An antibody Fv against a Nocardioidaceae carrier domain

The target was a carrier domain-containing protein from Nocardioidaceae, possibly a single domain of a longer chain.

Target sequence: MTIDTTEATLDRVGEAITDVIGPDHSAGTLTADTLLFGSLPELDSLALVELITVLEDRFGFEMDEDDINAEVFESVGSLAEYVGAQLG

Starting Fv: VH: EVQLVESGGGLVQPGGSLRLSCAASGFTLRLYVMHWVRQAPGKGLEWVASILPALGLLSYADSVKGRFTISADTSKNTAYLQMNSLRAEDTAVYYCARSEYERGGRKYFLYWGQGTLVTVSS VL: DIQMTQSPSSLSASVGDRVTITCRASQSIGNYLAWYQQKPGKAPKLLIYSATTLQSGVPSRFSGSRSGTDFTLTISSLQPEDFATYYCQQDYGLPLTFGQGTKVEIK

Folding the sequences together gives this model.
């Protein structure tokens, strides 16, 4: 299995986001720079908690309570970087 | 044991203000989406506001936007609802409730407080 | 906003009756639907979550079902303690919305 862990992780995190908020979300194509709090109004507080559960299940980690913070959840990219570090 | 205890209700004149408190015990409030849900006398349930304290994410019903502010003090494990510019139609029992987090992202309300009555009347 | 249309508004029934309450969502919400029972002066009590899953401690005479955007709460044999008001609630997203309620009364 060949890994470009940054790009593969970004794609898989984007897929998880899309699965939670639906394919018709207002942000268009998700990129590393897409802001979770501003560009994705469909990702409200309830959807965000669901996203954490989906990520933990798909990537096989448990998110530390202290890591649930604004820095980790700033953008698709920052979230993907965090997830990649948990695999690591 | 999870418990939610509301306080701060009372009689207030139109245009007045009240602050409701929801003291939580048995869990870390910071990590849960907390809600205020109200019920006018003889009427149904209406969601008012939600907060996820860990991320500072706030949401409000249109009927209260600009007048109510939800907040939390995680050091006191307490959520708040600051209600300003109160109107007669805000008269209700106000409940706080916690969304449940399980695998699958469940958002139902298992735990409710017993409610605090707010009466807006001249 | 997701509208939840609940029917009937009220019904009268006798102990032992089968009672059916319906709730329709204005859009697809998957299984993100909960049912609550509320007695006068009390907070709502969760009966069913995820449309069909019975909450721990709730009697098995309560059941939930889904067909598309139509959801049903059924009480198979009504008991004296079941006379209450019942609400559905979508938990798909904010704003959270409730049905207008169904009052179940003694005939």
């Amino acid at each position: 299995m060949t890994i470009d862990t940054t790009e593969a992780t970004l794609d898989r995190v984007g897929e998880a986001i899309t699965d939670v908020i639906g394919p018709d979300h207002s942000a268009g194509t998700l990129t590393a720079d897409t802001l979770l709090f501003g560009s994705l109004p469909e990702l409200d507080s309830l959807a965000l908690v669901e996203l954490i559960t989906v990520l933990e299940d798909r990537f096989g980690f448990e998110m530390d309570e202290d890591d649930i913070n604004a820095e980790v959840f700033e953008s698709v990219g920052s979230l993907a970087e965090y997830v990649g570090a948990q695999l690591g | 044991e999870v418990q939610l205890v509301e306080s701060g209700g009372g009689l207030v004149q139109p245009g007045g203000s009240l602050r409701l408190s929801c003291a939580a015990s048995g869990f870390t409030l910071r990590l849960y989406v907390m809600h205020w849900v109200r019920q006018a006398p003889g009427k149904g349930l209406e969601w008012v506001a939600s907060i996820l304290p860990a991320l500072g994410l706030l949401s409000y019903a249109d009927s209260v936007k600009g007048r109510f502010t939800i907040s939390a003090d995680t050091s006191k494990n307490t959520a708040y609802l600051q209600m300003n510019s109160l109107r007669a139609e805000d008269t209700a029992v106000y409940y706080c409730a916690r969304s449940e987090y399980e695998r699958g992202g469940r958002k139902y309300f298992l735990y409710w407080g017993q409610g605090t009555l707010v009466t807006v009347s001249s | 906003d997701i509208q939840m249309t609940q029917s009937p508004s009220s019904l009268s029934a006798s102990v032992g009756d089968r009672v059916t309450i319906t709730c329709r969502a204005s859009q697809s919400i998957g299984n993100y639907l909960a049912w609550y029972q509320q007695k006068p002066g009390k907070a709502p009590k969760l009966l069913i979550y995820s449309a069909t899953t019975l909450q721990s401690g709730v009697p098995s005479r309560f059941s939930g079902s889904r067909s598309g955007t139509d959801f049903t709460l059924t009480i198979s044999s009504l008991q004296p303690e079941d006379f209450a008001t019942y609400y559905c609630q979508q938990d798909y997203g904010l704003p959270l919305t409730f049905g207008q309620g169904t009052k179940v009364e003694i005939k």

The site centred on a helical stretch holding S45, L46, L48, V49 and E50, bordered by loop residues such as F37, D44 and I68. Target residues carry no prefix here, while H: and L: mark the binder's heavy and light chains, each numbered sequentially. All structures and outcomes were computed, not measured.

Initially, CDR-H2 lay against F37, S45, L48 and the region around I68, and H:R30 hydrogen-bonded to the backbone of E65 and I68. CDR-H3 covered V49 and formed a salt bridge to E50 through H:K107, while CDR-L3 met D44 and L46. Each variant was built on, and compared with, the best design so far, called the incumbent.

1. H:Y101L, in CDR-H3, made no appreciable predicted difference. Tyrosine had rested against V49, whereas leucine also reached L46 and E50. The pose shifted, bringing H:S99 and H:R106 to L46 but breaking the hydrogen bond from L:Y32 to E50, among other exchanges. Gains and losses may have cancelled, and the starting design stayed.

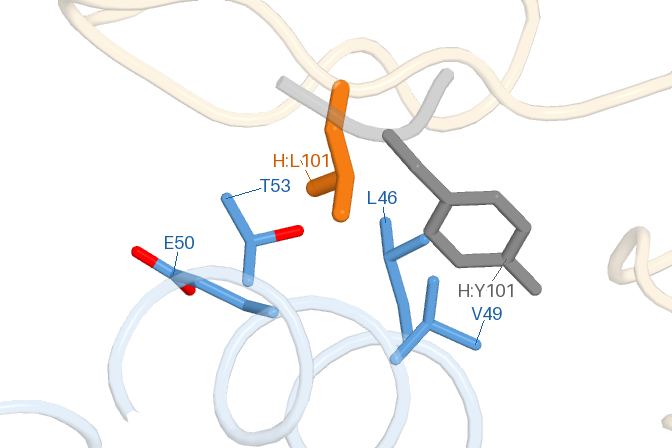
H:Y101L near target L46, V49, E50 and T53, with the old binder laid onto the new pose (old side chain gray, new orange, target residues blue). The close-ups each come from a single predicted structure, whose polar contacts are dashed; some don't hold up in repeat predictions, and the text doesn't count them.

2. H:Y101N/L:Y32Q underperformed severely in silico. The two tyrosines had touched V49 and, from CDR-L1, hydrogen-bonded to E50. With smaller amides in both places, the Fv had no reliable placement on the target. Neither replacement could be blamed individually, and the pair was dropped.

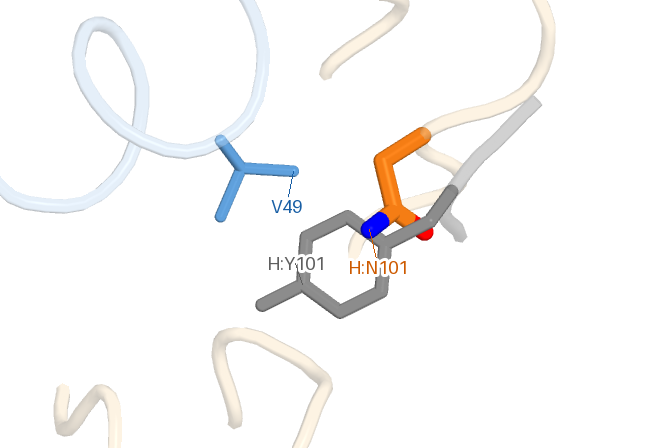
H:Y101N beside target V49.

3. H:F109Y, in CDR-H3, was predicted to improve binding and became the incumbent. Neither ring touched the target consistently, and H:K107 and L:L96 actually loosened their contact with L46. The contacts did not explain the gain, although the added hydroxyl might have influenced how the loop sat.

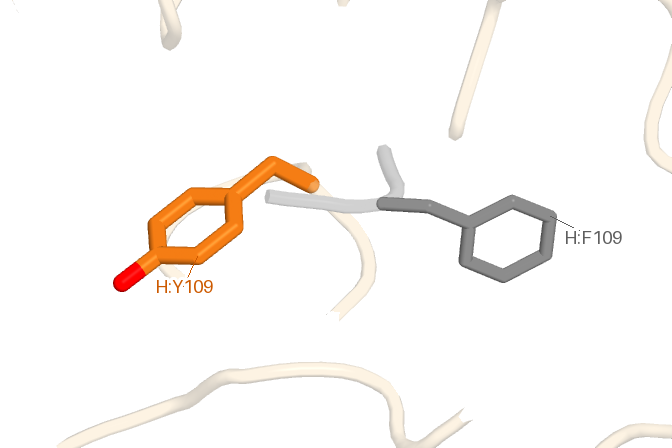
H:F109Y, with no target residue close enough to draw.

4. H:R106K/L:Y32D was predicted to be harmless but no help, and was not kept. The CDR-H3 arginine had lain against V49 and the tyrosine had bonded to E50, while neither new residue held a lasting contact. Both interactions therefore seemed dispensable in this design.

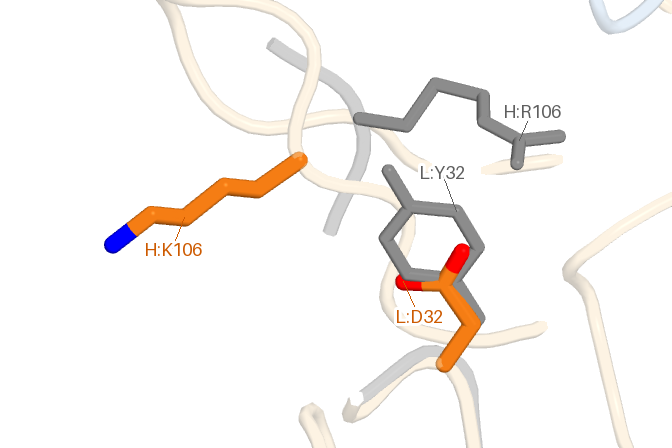
H:R106K/L:Y32D, with the old binder laid onto the new pose and no target residue close enough to draw.

5. L:Y92R, in CDR-L3, outperformed the incumbent in silico and took its place. Tyrosine had made no stable contact, but the long arginine donated a hydrogen bond to the backbone of V20. H:L52 also met S45, and H:Y108 met E50. A positive charge could suit this acidic target, though the benefit may equally have come from these adjustments elsewhere.

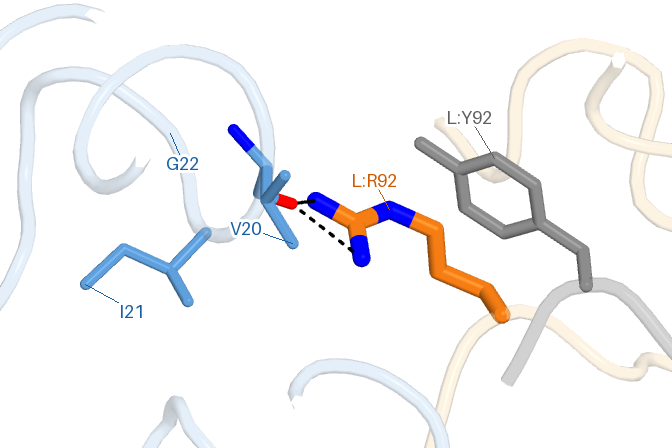
L:Y92R near target V20, I21 and G22.

6. A large predicted loss followed L:L96F, also in CDR-L3. Leucine had only grazed L46, and phenylalanine pressed against it. Three light-chain hydrogen bonds disappeared: L:Y32 to E50, L:R92 to V20 and L:L94 to D44. The larger ring probably pushed the light chain out of position, so leucine was retained.

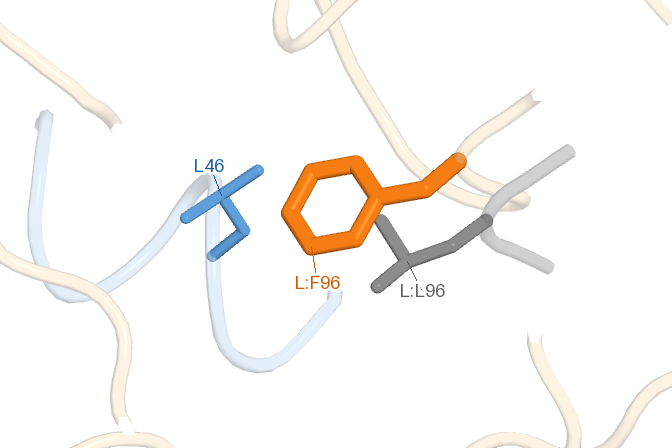
L:L96F beside target L46.

7. L:D91Y, in the same loop, was predicted to impair binding and was discarded. Both side chains merely brushed L46. Elsewhere, H:L52 lost S45 and V49, while H:L57 gained L48 and H:R103 gained E62. The ring added little direct contact and may have disturbed the seating of neighbouring loops.

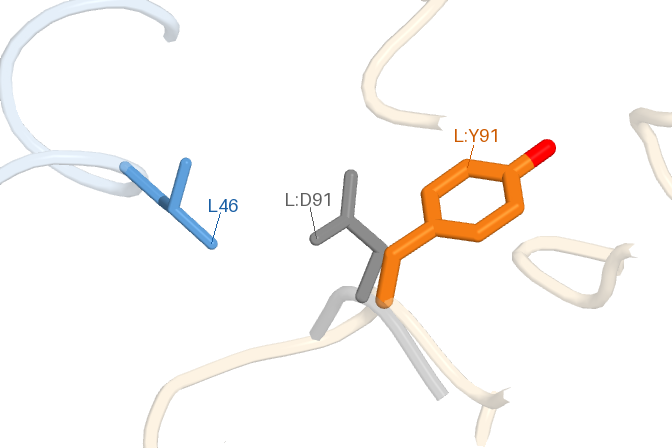
L:D91Y beside target L46.

8. H:R106K, this time alone, left predicted binding about level, and the incumbent stood. Arginine by now formed a salt bridge with E50. Lysine preserved the charge but not the contact, suggesting that this bridge contributed little.

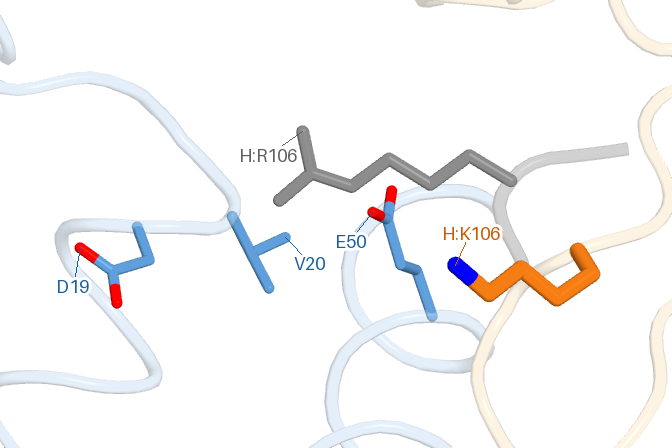
H:R106K near target D19, V20 and E50.

9. L:D91R was predicted to be very harmful and was rejected. Arginine lay more firmly against L46 than aspartate had, and H:R103 reached E62. A positive charge is a poor partner for a leucine side chain. Together with variant 7, this suggested that the position needed small size, the acidic group, or both.

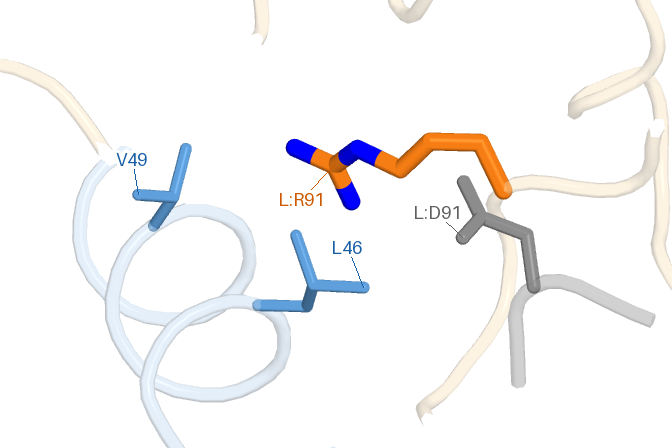
L:D91R near target L46 and V49.

10. With L:L94Y, in CDR-L3, there was neither a predicted gain nor a loss. Leucine had touched L46 and bonded to D44 through its own backbone. Tyrosine gave up that bond, lay against D44 and L46, and hydrogen-bonded to S45. The trade appeared even, and leucine stayed.

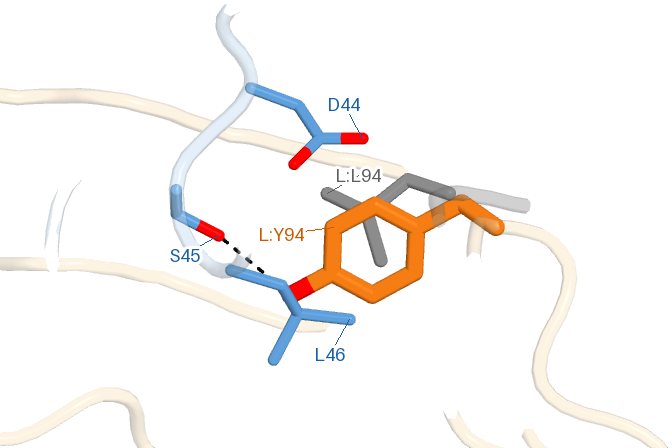
L:L94Y near target D44, S45 and L46.

11. H:L55V/H:Y101N gave a predicted gain, and both replacements were carried forward. In CDR-H2, valine kept leucine's contacts with L48, I68 and N69 and added F37, while asparagine still touched V49. H:L52 moved from S45 to L48, H:L57 gained D44, and H:Y108 left E50. The shorter valine may have let the loop settle into this largely hydrophobic patch, but neither replacement was tested alone. H:Y101N, also present in variant 2, was evidently acceptable in this setting.

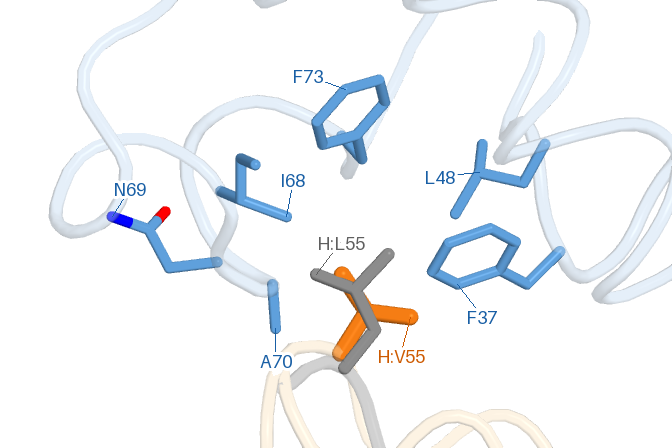
H:L55V among target F37, L48, I68, N69, A70 and F73.

12. H:L52G/H:R106Y was predicted to impair binding severely and was dropped. Leucine had contacted L48 and arginine had paired with E50, but the variant had no dependable pose. Since the bridge had been expendable in variant 8, suspicion fell on glycine, which removes a hydrophobic side chain and can loosen a loop. A poorly fitting tyrosine remained possible too.

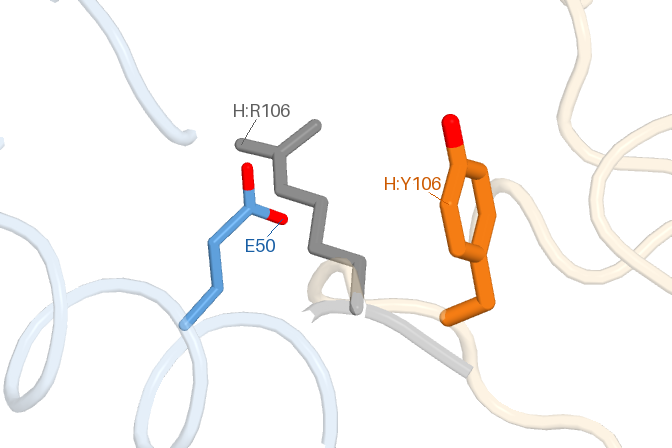
H:R106Y near target E50, with the variant laid onto the earlier design's pose.

13. L:L94W brought a large predicted loss and was not adopted. Leucine had fitted against D44 and L46, its backbone bonded to D44, whereas tryptophan left the pose uncertain. Tyrosine had been tolerated earlier, so the broader double ring may have exceeded the available space.

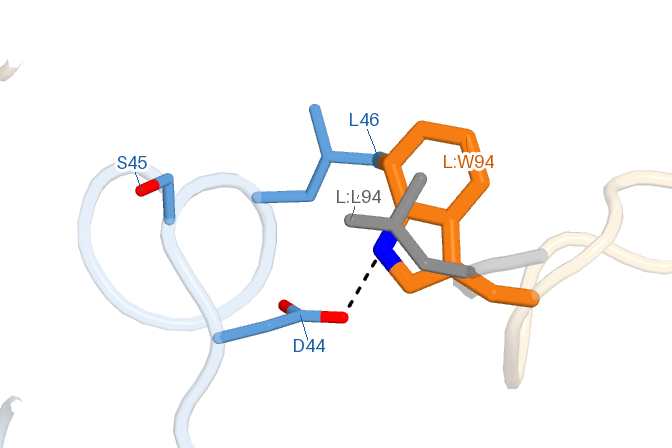
L:L94W near target D44, S45 and L46.

14. H:T28S, in CDR-H1, performed on a par with the incumbent in silico and was not kept. Neither threonine nor serine engaged the target consistently, so removing a methyl group plausibly mattered little. Nearby H:L31 picked up I68 without evident benefit.

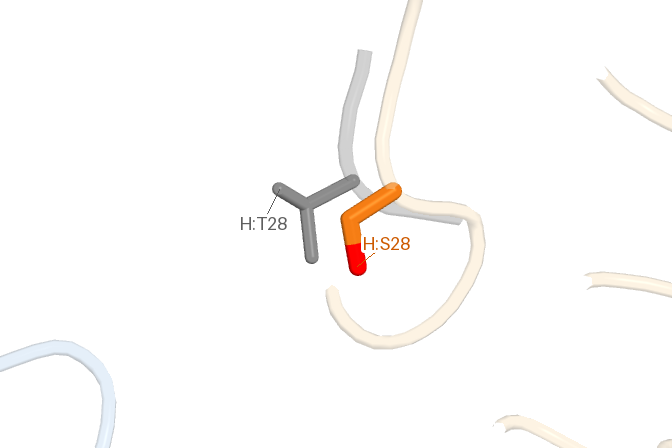
H:T28S, with no target residue close enough to draw.

15. H:L31S/H:L57Q underperformed in silico and was set aside. In CDR-H1, leucine's contact with E65 gave way to faint serine contacts with V49, E65 and I68. In CDR-H2, glutamine kept F37, D44 and S45, adding hydrogen bonds to S45 and the L43 backbone. Those bonds may not have repaid the loss of nonpolar surface and the cost of shedding water, although the two replacements were not separated.

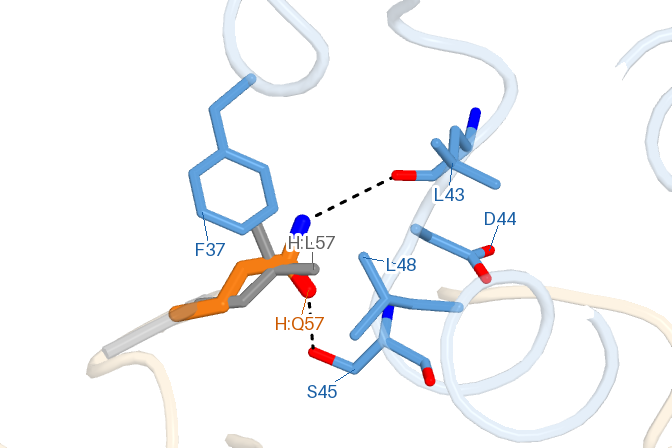
H:L57Q near target F37, L43, D44, S45 and L48.

16. L:Y32M/L:G93I was predicted to be harmless, with no gain to carry forward. Methionine only skimmed E50, losing tyrosine's hydrogen bond. In CDR-L3, isoleucine added a faint touch of E42 to glycine's marginal contacts with D44 and L46. L:R92 released V20, while H:Y108 bonded to E50 and H:R106 met V49, perhaps in compensation.

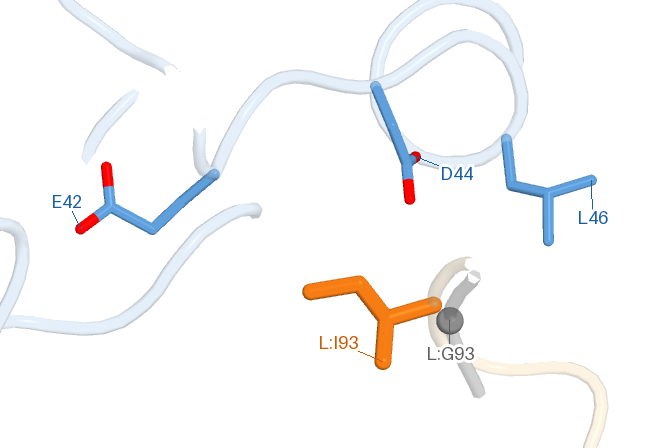
L:G93I near target E42, D44 and L46.

17. For L:Y32L, predicted binding was essentially unchanged, and tyrosine was retained. Leucine could not hydrogen-bond to E50 and made no lasting contact. Again L:R92 let go of V20 and H:R106 reached V49, so neither lost hydrogen bond appeared essential.

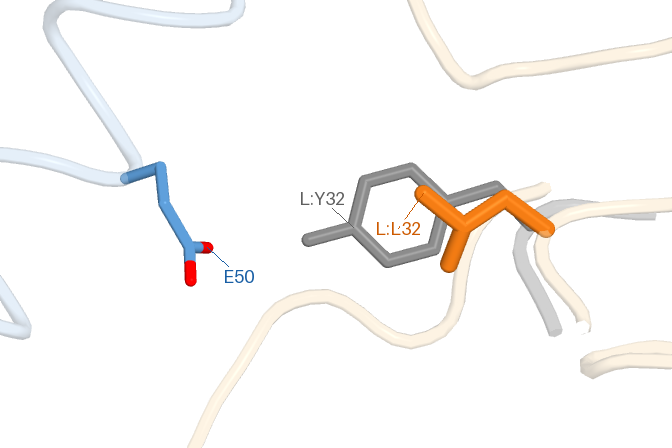
L:Y32L near target E50.

18. L:R92Y, restoring the original residue, matched the incumbent in silico and did not displace it. The bond to the V20 backbone vanished, and tyrosine offered no stable contact instead. The advantage seen in variant 5 thus seemed to depend on the rest of the design, which had since changed.

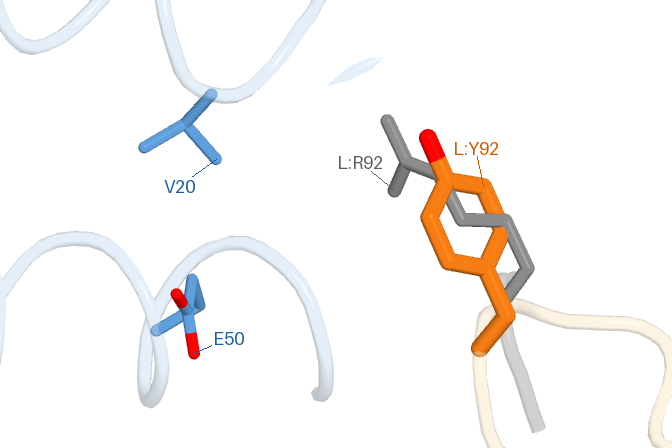
L:R92Y near target V20 and E50.

The best design was variant 11, which carried H:L55V/H:Y101N/H:F109Y/L:Y92R. It far outperformed the starting Fv in silico and had a confidently modelled interface.

Final Fv: VH: EVQLVESGGGLVQPGGSLRLSCAASGFTLRLYVMHWVRQAPGKGLEWVASILPAVGLLSYADSVKGRFTISADTSKNTAYLQMNSLRAEDTAVYYCARSENERGGRKYYLYWGQGTLVTVSS VL: DIQMTQSPSSLSASVGDRVTITCRASQSIGNYLAWYQQKPGKAPKLLIYSATTLQSGVPSRFSGSRSGTDFTLTISSLQPEDFATYYCQQDRGLPLTFGQGTKVEIK

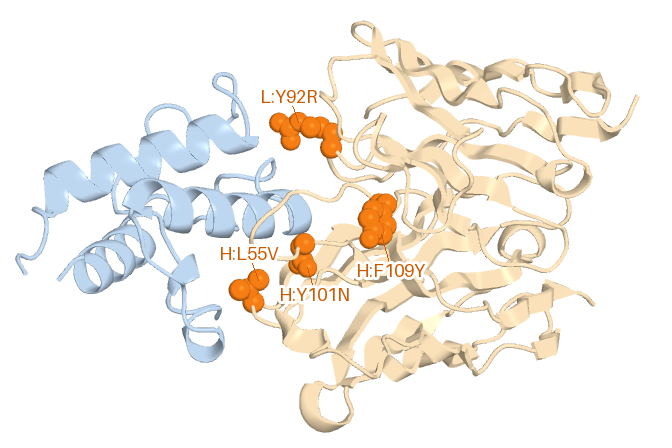
The whole final complex, with the target pale blue, the binder pale orange and side chains that differ from the start shown as orange spheres.

For this target, the predictions favored modest aliphatic side chains over the centre of the site. H:L52, H:A54, H:V55 and H:L57 together covered F37, L48 and I68, while H:V33 and L:L94 flanked L46. Tyrosine was also acceptable at L:94, and H:101 could meet V49 with tyrosine, leucine or, in the final setting, asparagine. Tyrosine was preferred at H:109, for reasons the contacts did not reveal.

Arginines lined the acidic rim: H:R30 bonded to the backbone of E65 and I68, H:R103 paired with E56 and E62, and H:R106 paired with E50. The first two were never replaced, so their importance was untested. The polar contacts of H:R106, L:Y32 and, eventually, L:R92 could be lost at little predicted cost.

Above all, the predictions argued against extra bulk beside L46, namely tyrosine or arginine at L:91, tryptophan at L:94 and phenylalanine at L:96. Less certainly, because the evidence came from paired replacements, they disfavored glycine at H:52 and polar residues in place of H:L31 and H:L57.